# Reading a nanobody interface through its mutants

Our target is a cytochrome c-type biogenesis protein from Pseudomonas, possibly a single domain of it.

Target sequence: MDYWTRLLAALPAQDASRSALEGGIARARENLAGQAAPVKAKALKVRVTLAASLKGNVQPGDSVFIFARAINGPAAPLAVKRITVADLPAEVEMSDADAMMPQLNLSNFAQVQLVARVSRAGQPTTGEWVGRSQPLASDIAAQQLVTIDSPDN

Starting nanobody, numbered sequentially like the target: QVQLQESGGGLVQAGGSLRLSCAASGSIFSLVLVGWYRQAPGKQRELVAHSYTPGYLKYADSVKGRFTISRDNAKNTVYLQMNSLKPEDTAVYYCNAVRQLELLLLEEYWGQGTQVTVSS

Predicted starting complex, target first:
């Protein structure tokens, strides 16, 4: 889980809850009762763009967090990627490999919403601008467009 | 921090029922999932059931229709009702929970386990 290890390293060092996340990543096979091996080949294809009206409101190094969340399910993201505004427009694939934990992955939920958030501070929970999809099936094959076009209120 | 303590294990004859309890120190409303795993001697720990907040449920195929996971928020307790028990259900059963501290920060907790033995 290279992406997750790098994401974890970006968190504040004094975060008291890091150990559970690190344990889950580092020992996924030991702590998961045989569920880690089957990777379902569902990939959400996502094109993320920035609305032209926002070009003057962002910087190339600003973080863009792209995540999926369950419709009528847990608040925890089911898949997460981080890129920068400089990477936009970007085409990414989101799959169970992008889950923070196997129990909280795209394959476990039928309907999801895609979110792309610009954060100057690099914080995944808050930012300046956001784009959201309509609810969609987690196994949809067609590429989904997410346009960052709204204040993140 | 969340601490989990299981109870309700024991010896039961095939076809019987048991109800496992998992008491949590803290509100289980703050947990994004709670669940039960089991480990038979010489085997890897395997999923039995998950309950995702606010109420989405998932079960292993081997227990569907026989086992039911539920929560009692007033008692901060998660239950596993196990009916139509088979010798193959013999295992140590572990309570598991995940708390979301921030959007990208999850914390996982495990209980100590409770033995369930199903005799022929």
């Amino acid at each position: 889980m290279d992406y997750w290890t790098r994401l974890l390293a970006a968190l504040p060092a004094q975060d008291a809850s890091r150990s559970a996340l690190e344990g889950g990543i580092a020992r996924a096979r030991e702590n998961l009762a045989g569920q880690a091996a089957p990777v379902k080949a569902k990939a959400l294809k996502v094109r993320v763009t920035l609305a032209a009206s926002l070009k003057g409101n962002v910087q190339p190094g600003d973080s863009v967090f792209i995540f999926a969340r369950a419709i009528n399910g847990p608040a925890a993201p089911l898949a997460v990627k981080r890129i920068t505004v400089a990477d936009l427009p970007a085409e990414v694939e989101m799959s169970d490999a992008d889950a923070m934990m196997p129990q909280l992955n795209l394959s476990n939920f039928a309907q999801v919403q895609l979110v792309a958030r610009v954060s100057r501070a690099g914080q995944p929970t808050t930012g300046e601008w956001v784009g959201r999809s309509q609810p969609l099936a987690s196994d949809i094959a067609a590429q989904q467009l997410v346009t960052i076009d709204s204040p993140d209120n | 921090q969340v601490q989990l303590q299981e109870s309700g294990g024991g010896l039961v004859q095939a076809g019987g029922s048991l109800r496992l309890s998992c008491a949590a120190s803290g509100s289980i409303f703050s947990l994004v999932l709670v669940g039960w795993y089991r480990q038979a001697p010489g085997k890897q720990r395997e999923l039995v059931a998950h309950s995702y907040t606010p109420g989405y449920l998932k079960y292993a195929d081997s227990v569907k229709g026989r086992f039911t996971i539920s929560r009692d928020n007033a008692k901060n307790t998660v239950y596993l009702q196990m009916n139509s028990l088979k010798p193959e259900d013999t295992a140590v059963y572990y309570c598991n929970a995940v708390r979301q501290l921030e959007l990208l920060l999850l914390e996982e907790y495990w209980g100590q386990g409770t033995q369930v033995t199903v005799s022929s």

Nothing here has been measured: every structure and every effect on binding is a computed prediction.

## 1. Leu104Thr

When Leu104Thr is applied, predicted binding weakens relative to the starting design, our reference. The binder's Leu104, in CDR3, reaches target Leu7, Phe65, Val80, Met100 and Pro124, a thoroughly hydrophobic set. Threonine keeps only Met100 and Pro124, and the binder repositions. It is probably too short and polar for this patch, so we keep leucine.

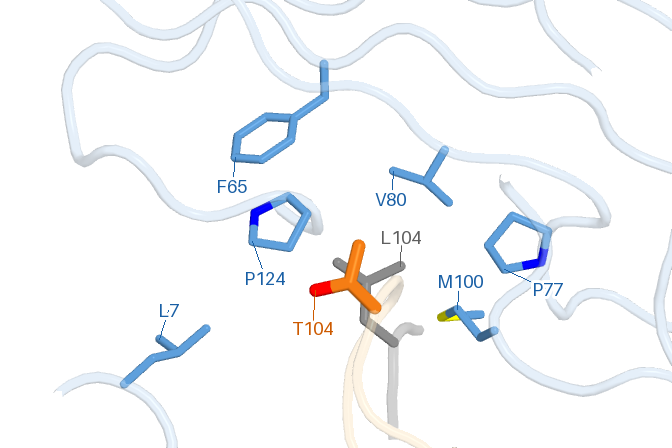
Leu104Thr near target Phe65, Val80, Met100 and Pro124, with the old side chain gray, the new one orange and target residues blue. Dashes in these pictures mark polar contacts in a single prediction; only those that persist from model to model count as bonds in the text.

## 2. Gly55Ser

Next comes Gly55Ser, probably a tighter binder than the reference. Neither residue at this CDR2 position steadily touches the target, but the nanobody settles differently. Its Thr53 replaces Pro54 against target Gly73, and its Leu33 leaves target Leu104. The contacts don't explain the gain, though serine may restrain a loop that glycine leaves flexible. This mutant becomes the reference.

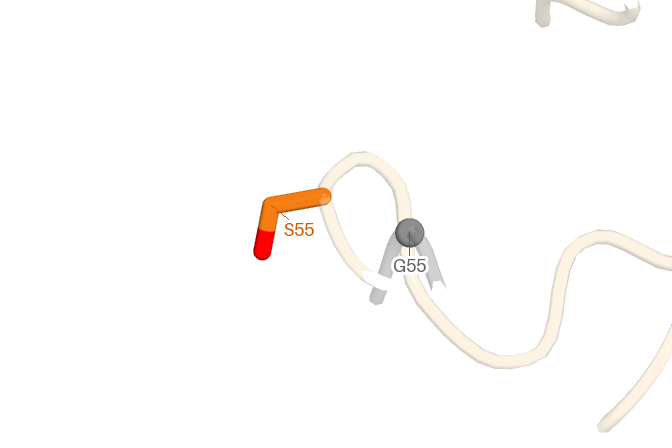
Gly55Ser, with no target residue close enough to be drawn.

## 3. Tyr52Arg/Leu103Arg

With the reference as the baseline, Tyr52Arg/Leu103Arg sharply lowers predicted affinity. Look at what it replaces. In CDR2, Tyr52 lies against target Pro74, Gln103, Leu104, Asn108 and Phe109, and hydrogen-bonds to the Gln103 backbone. In CDR3, Leu103 covers target Phe67, Pro77, Pro124 and Thr125.

The mutant cannot be placed reliably on the target. Both arginines bring charge to largely nonpolar surfaces, so either could be responsible, and we keep neither.

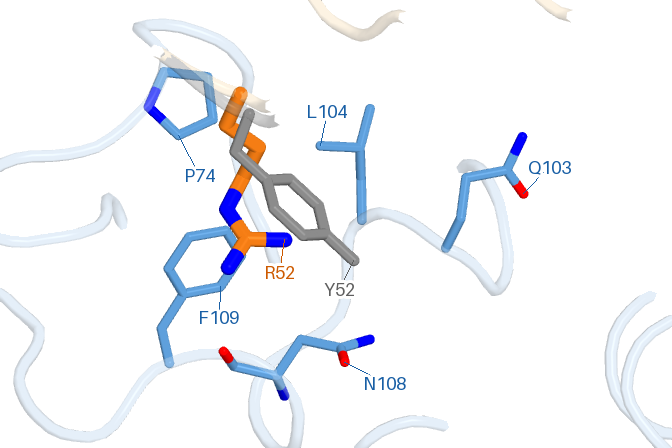
Tyr52Arg laid onto the reference pose, beside target Pro74, Gln103, Leu104, Asn108 and Phe109.

## 4. Val32Glu/Leu104His

Binding strength for Val32Glu/Leu104His is predicted to be far below the reference. In CDR1, Val32 only brushes target Pro74, Ala76 and Leu104, and glutamate is similarly marginal as the binder moves. Histidine at binder position 104 retains target Pro124 but loses Phe65, Val80 and Met100. That echoes the threonine mutant and suggests polarity is unwelcome there, although the glutamate may share the blame. We drop both.

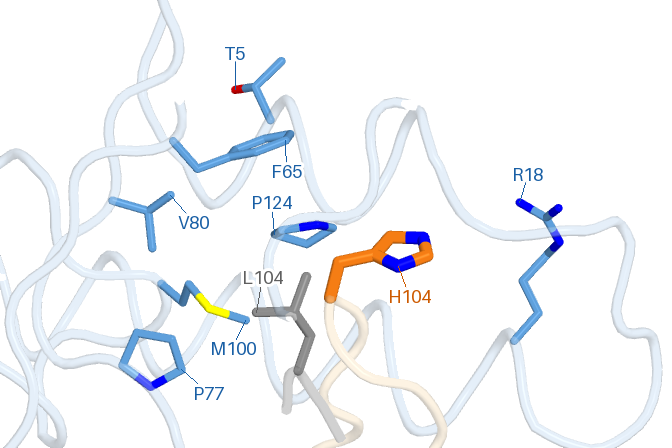
Leu104His with target Phe65, Val80, Met100 and Pro124.

## 5. Tyr52Gln

Tyr52Gln in the binder is expected to lower affinity severely, and no dependable binding arrangement emerges. This time the tyrosine is the only thing changed. Glutamine can form hydrogen bonds, but it has no broad ring to lay against target Pro74, Leu104 and Phe109, which is probably what this site needs. Tyrosine stays.

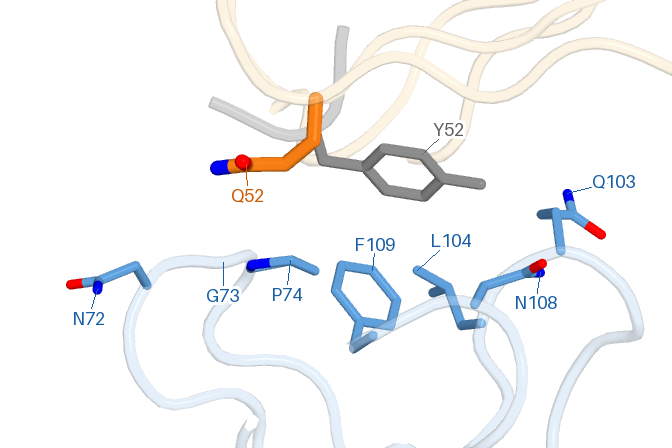
Tyr52Gln with target Pro74, Gln103, Leu104, Asn108 and Phe109.

## 6. Tyr56Arg

When Tyr56Arg is applied, the modelled grip on the target loosens. Arginine preserves this CDR2 position's hydrogen bond to the target Asn108 backbone and its contact with Phe109. But watch the neighbour: as the nanobody shifts, its Lys58 loses its own backbone hydrogen bond and packing with Asn108. A second positive charge so near the lysine may unsettle it. The reference stands.

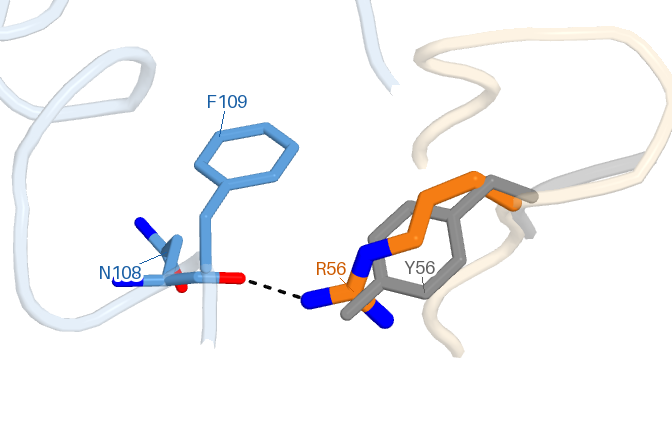
Tyr56Arg beside target Asn108 and Phe109, with the old binder laid onto the new pose.

## 7. Tyr56Gln/Leu106Glu

Now Tyr56Gln/Leu106Glu, probably much looser than the reference. The mutant has no trustworthy placement, so we can only consider what it gives up: the ring against target Phe109, and a CDR3 leucine against target Met100 and Met101. A carboxylate should suit those methionines poorly, but we cannot separate the two mutations. Both are discarded.

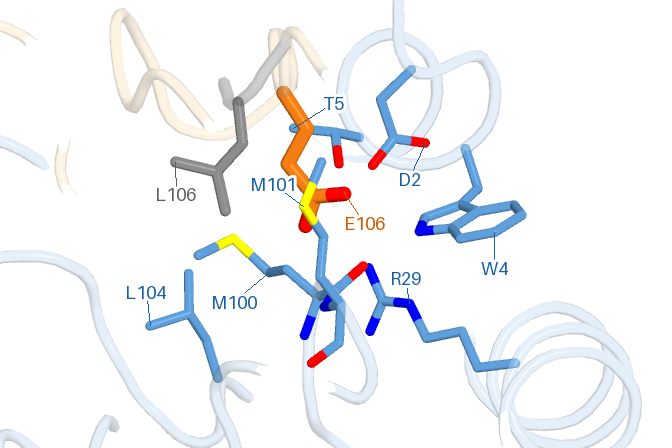
Leu106Glu laid onto the reference pose, near target Met100, Met101 and Leu104.

## 8. Leu104Phe

Against the reference, Leu104Phe leaves predicted affinity about at baseline. The ring keeps target Val80, Met100 and Pro124, loses Phe65, and adds Phe67, Pro77 and Thr125. Binder Val32 and Leu106 also pick up target Pro74 and Ala76, respectively.

So why no gain? Binder Leu103 gives up target Pro124 and Thr125, so the ring may partly be taking over its neighbour's job. We stay with leucine.

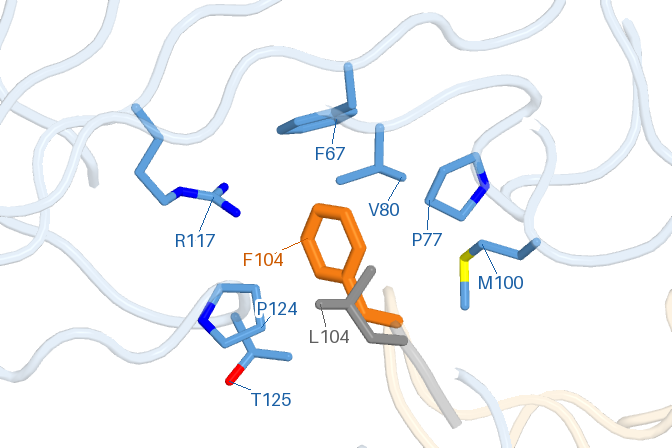
Leu104Phe among target Phe67, Pro77, Val80, Met100, Pro124 and Thr125.

## 9. Leu33Phe/Tyr52Phe

Computed binding for Leu33Phe/Tyr52Phe seems weaker than for the reference. In CDR1, Phe33 adds target Leu104 to leucine's contact with Gln103. Phe52, lacking the hydroxyl, holds target Leu104 and Phe109 but loses Pro74, Asn108 and Gln103, hydrogen bond included. The binder shifts, and its Lys58 lets go of Asn108 entirely. Lost polar contacts are a plausible cost, though either mutation could be behind it. Neither is kept.

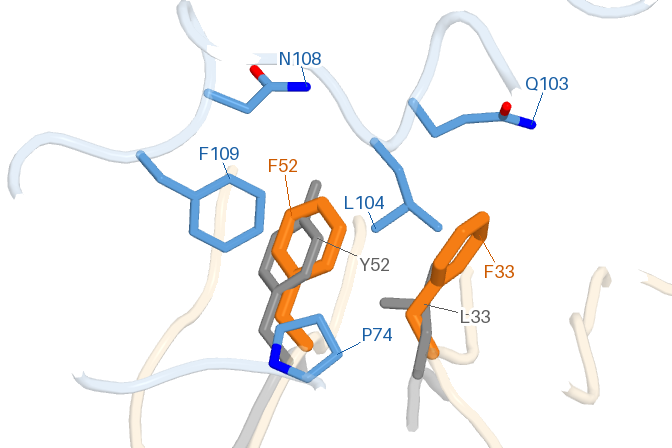
Tyr52Phe and Leu33Phe with target Pro74, Gln103, Leu104, Asn108 and Phe109.

## 10. Val32Gly

Val32Gly is expected to reduce affinity greatly. That may surprise you, since this valine only grazes the target. Glycine makes no lasting contact, and the repositioned binder even gains a hydrogen bond from its Gln100 to the target Ala76 backbone. The contacts hardly account for so large a loss; perhaps valine supports the shape of CDR1. We retain it.

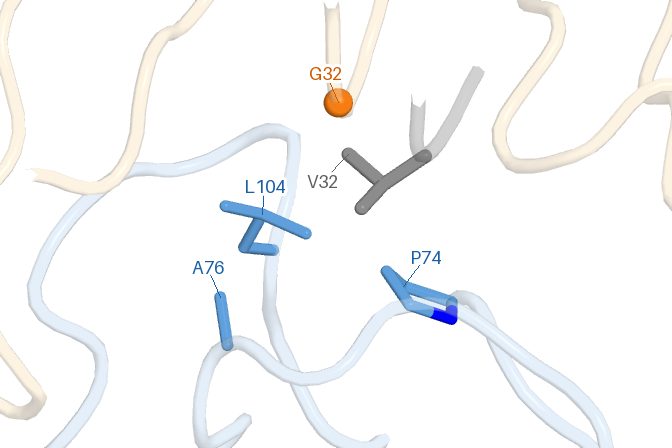
Val32Gly near target Pro74, Ala76 and Leu104.

## 11. Tyr52Gln/Leu103Tyr

When Tyr52Gln/Leu103Tyr is applied, predicted binding falls steeply, and the binder's position becomes uncertain. Remember that Tyr52Gln did this by itself. A tyrosine in place of the leucine facing target Phe67 and Pro77 offers no rescue, but we learn little about its own merits. The reference is unchanged.

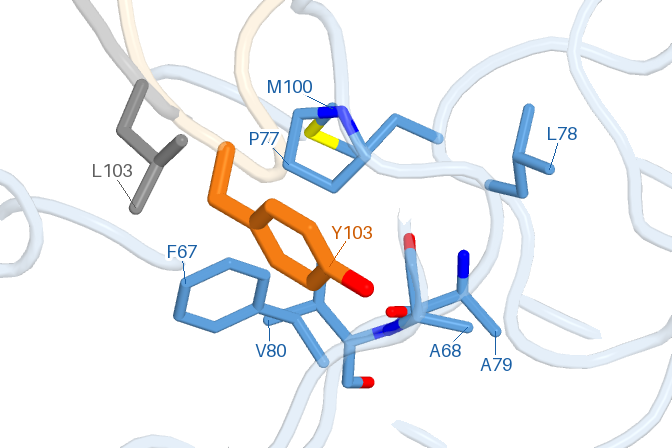
Leu103Tyr laid onto the reference pose, near target Phe67, Pro77, Val80 and Met100.

## 12. Leu33Phe

Here is Leu33Phe alone, probably looser than the reference. The ring reaches target Met101 and Leu104 as well as Gln103, and binder Val32 gains target Pro74 and Leu104. Yet the nanobody moves, and its Lys58 again loses packing and a backbone hydrogen bond at target Asn108. Extra bulk may be nudging CDR2 out of place.

This also means that mutant 9's loss need not have come from the missing hydroxyl. We keep Leu33.

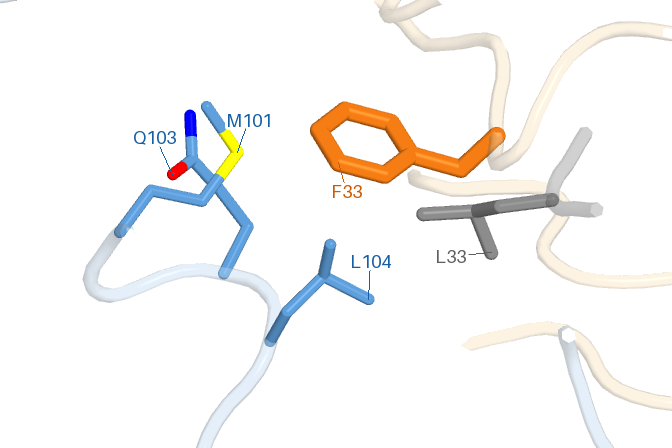
Leu33Phe beside target Met101, Gln103 and Leu104.

## 13. Gln100Met/Leu104Phe

With the reference as the baseline, Gln100Met/Leu104Phe raises predicted affinity. In CDR3, methionine touches target Ala75 as well as the Ala76 that glutamine reached. Phe104 keeps all of leucine's partners, this time including target Phe65, and adds Phe67 and Pro77. As the complex adjusts, binder Tyr52 gains a hydrogen bond to target Asn108, binder Val98 meets target Leu104, and binder Leu106 meets target Ala76.

Leu104Phe alone was neutral, so the gain seems to need the methionine, whose nonpolar chain should suit the alanines. Whether it also needs the ring, we cannot say. The pair goes into our new reference.

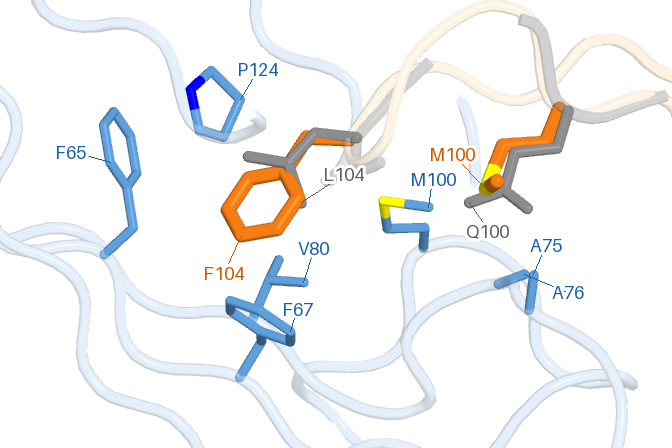
Leu104Phe and Gln100Met with target Phe65, Phe67, Ala75, Ala76, Val80, Met100 and Pro124, the old binder laid onto the new pose.

## 14. Tyr52Ser

Binding strength for Tyr52Ser comes out far lower than for the reference in the prediction. Serine touches only target Pro74, giving up Leu104, Phe109 and the hydrogen bonds to Gln103 and Asn108. The binder moves, and its Lys58 also loses part of its hold on Asn108. A hydroxyl apparently achieves little without the ring's reach and surface. Tyr52 remains.

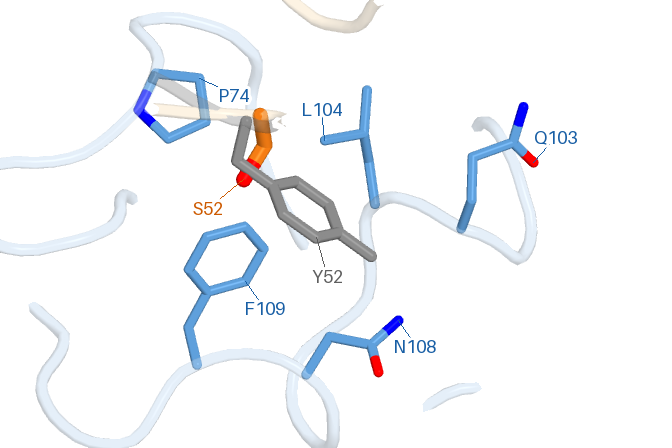
Tyr52Ser with target Pro74, Gln103, Leu104, Asn108 and Phe109.

## 15. Val32Leu/Thr53Tyr

Val32Leu/Thr53Tyr in the binder is expected to cut affinity substantially. Leucine extends from target Ala76 to Pro74 and Leu104, whereas tyrosine trades threonine's steady contact with target Gly73 for a glancing one. In the altered arrangement, binder Asn96 gains a hydrogen bond to target Gln103, but binder Tyr52 and Lys58 each lose some contact with Asn108. Either larger side chain could be crowding this target loop. We carry neither forward.

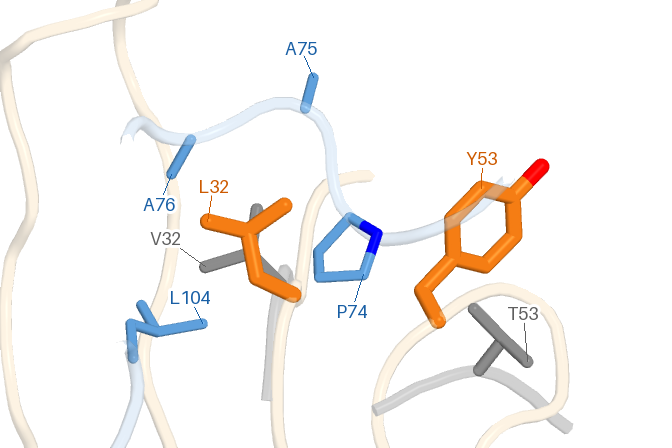
Val32Leu and Thr53Tyr near target Pro74, Ala75, Ala76 and Leu104, with the old binder laid onto the new pose.

## 16. Met100Ile

When Met100Ile is applied to the binder, its hold on the target should weaken. Isoleucine still touches target Ala75 and Ala76, so being hydrophobic seems insufficient. The binder resettles, with some gains, but its Phe104 loses target Phe65, its Leu103 loses Thr125, and its Val98 loses Leu104. Branching near the backbone may distort CDR3 where flexible methionine fits. Methionine stays.

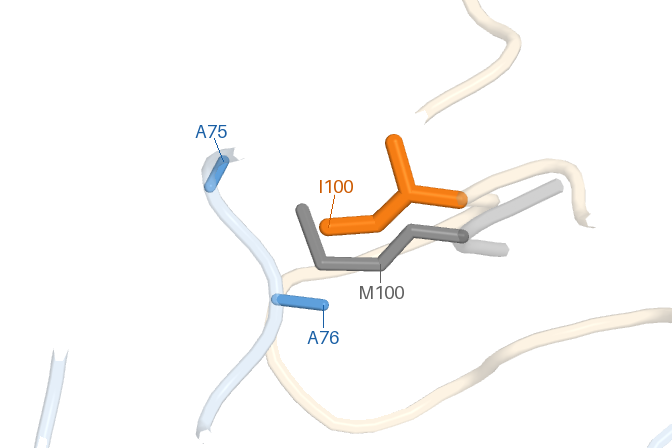
Met100Ile beside target Ala75 and Ala76, with the old binder laid onto the new pose.

## 17. Asn96Leu

Consider Asn96Leu, probably indistinguishable from the reference in affinity. This CDR3 asparagine only skims target Gln103, and leucine finds no stable partner. The binder shifts and its Val98 loses target Leu104, with no evident penalty. A greasy side chain seems to add nothing where it doesn't reach the target, and we keep asparagine.

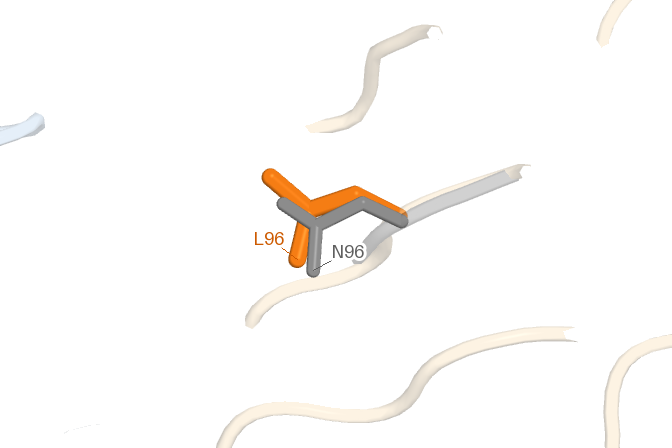
Asn96Leu, with the old binder laid onto the new pose and no target residue close enough to be drawn.

## What this target wants

Our best design is mutant 13, carrying Gly55Ser/Gln100Met/Leu104Phe. It is predicted to bind far better than the starting nanobody, with a confidently modelled interface.

Its sequence: QVQLQESGGGLVQAGGSLRLSCAASGSIFSLVLVGWYRQAPGKQRELVAHSYTPSYLKYADSVKGRFTISRDNAKNTVYLQMNSLKPEDTAVYYCNAVRMLELFLLEEYWGQGTQVTVSS

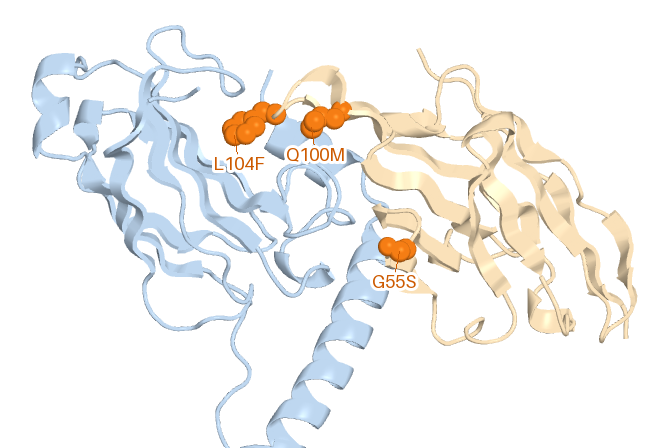
The whole final complex, with the target pale blue, the binder pale orange and side chains that differ from the start as orange spheres.

So what do the predictions favor? In CDR3, they favor sizeable hydrophobic side chains. Phenylalanine or leucine at binder position 104 covers target Phe65, Val80, Met100 and Pro124. Binder Leu103 lies against target Phe67 and Pro77, and Leu106 against the target's methionines, though neither was mutated alone. At binder position 100, facing target Ala75 and Ala76, methionine is preferred, at least alongside Phe104.

In CDR2, they favor Tyr52, whose ring meets target Pro74, Leu104 and Phe109 while the residue hydrogen-bonds to Gln103 and Asn108. Binder Tyr56 and Lys58 complete the hold on Asn108, a hold that slips in several mutants predicted to be weaker. Serine is preferred over glycine at position 55, apparently for indirect reasons, and CDR1 does best with the modest bulk of Val32 and Leu33.

The predictions argue against polar residues at binder position 104, losing the ring at 52, arginine at 56, glycine at 32, phenylalanine at 33 and isoleucine at 100. Above all, they favor added contacts that leave the rest of the interface in place.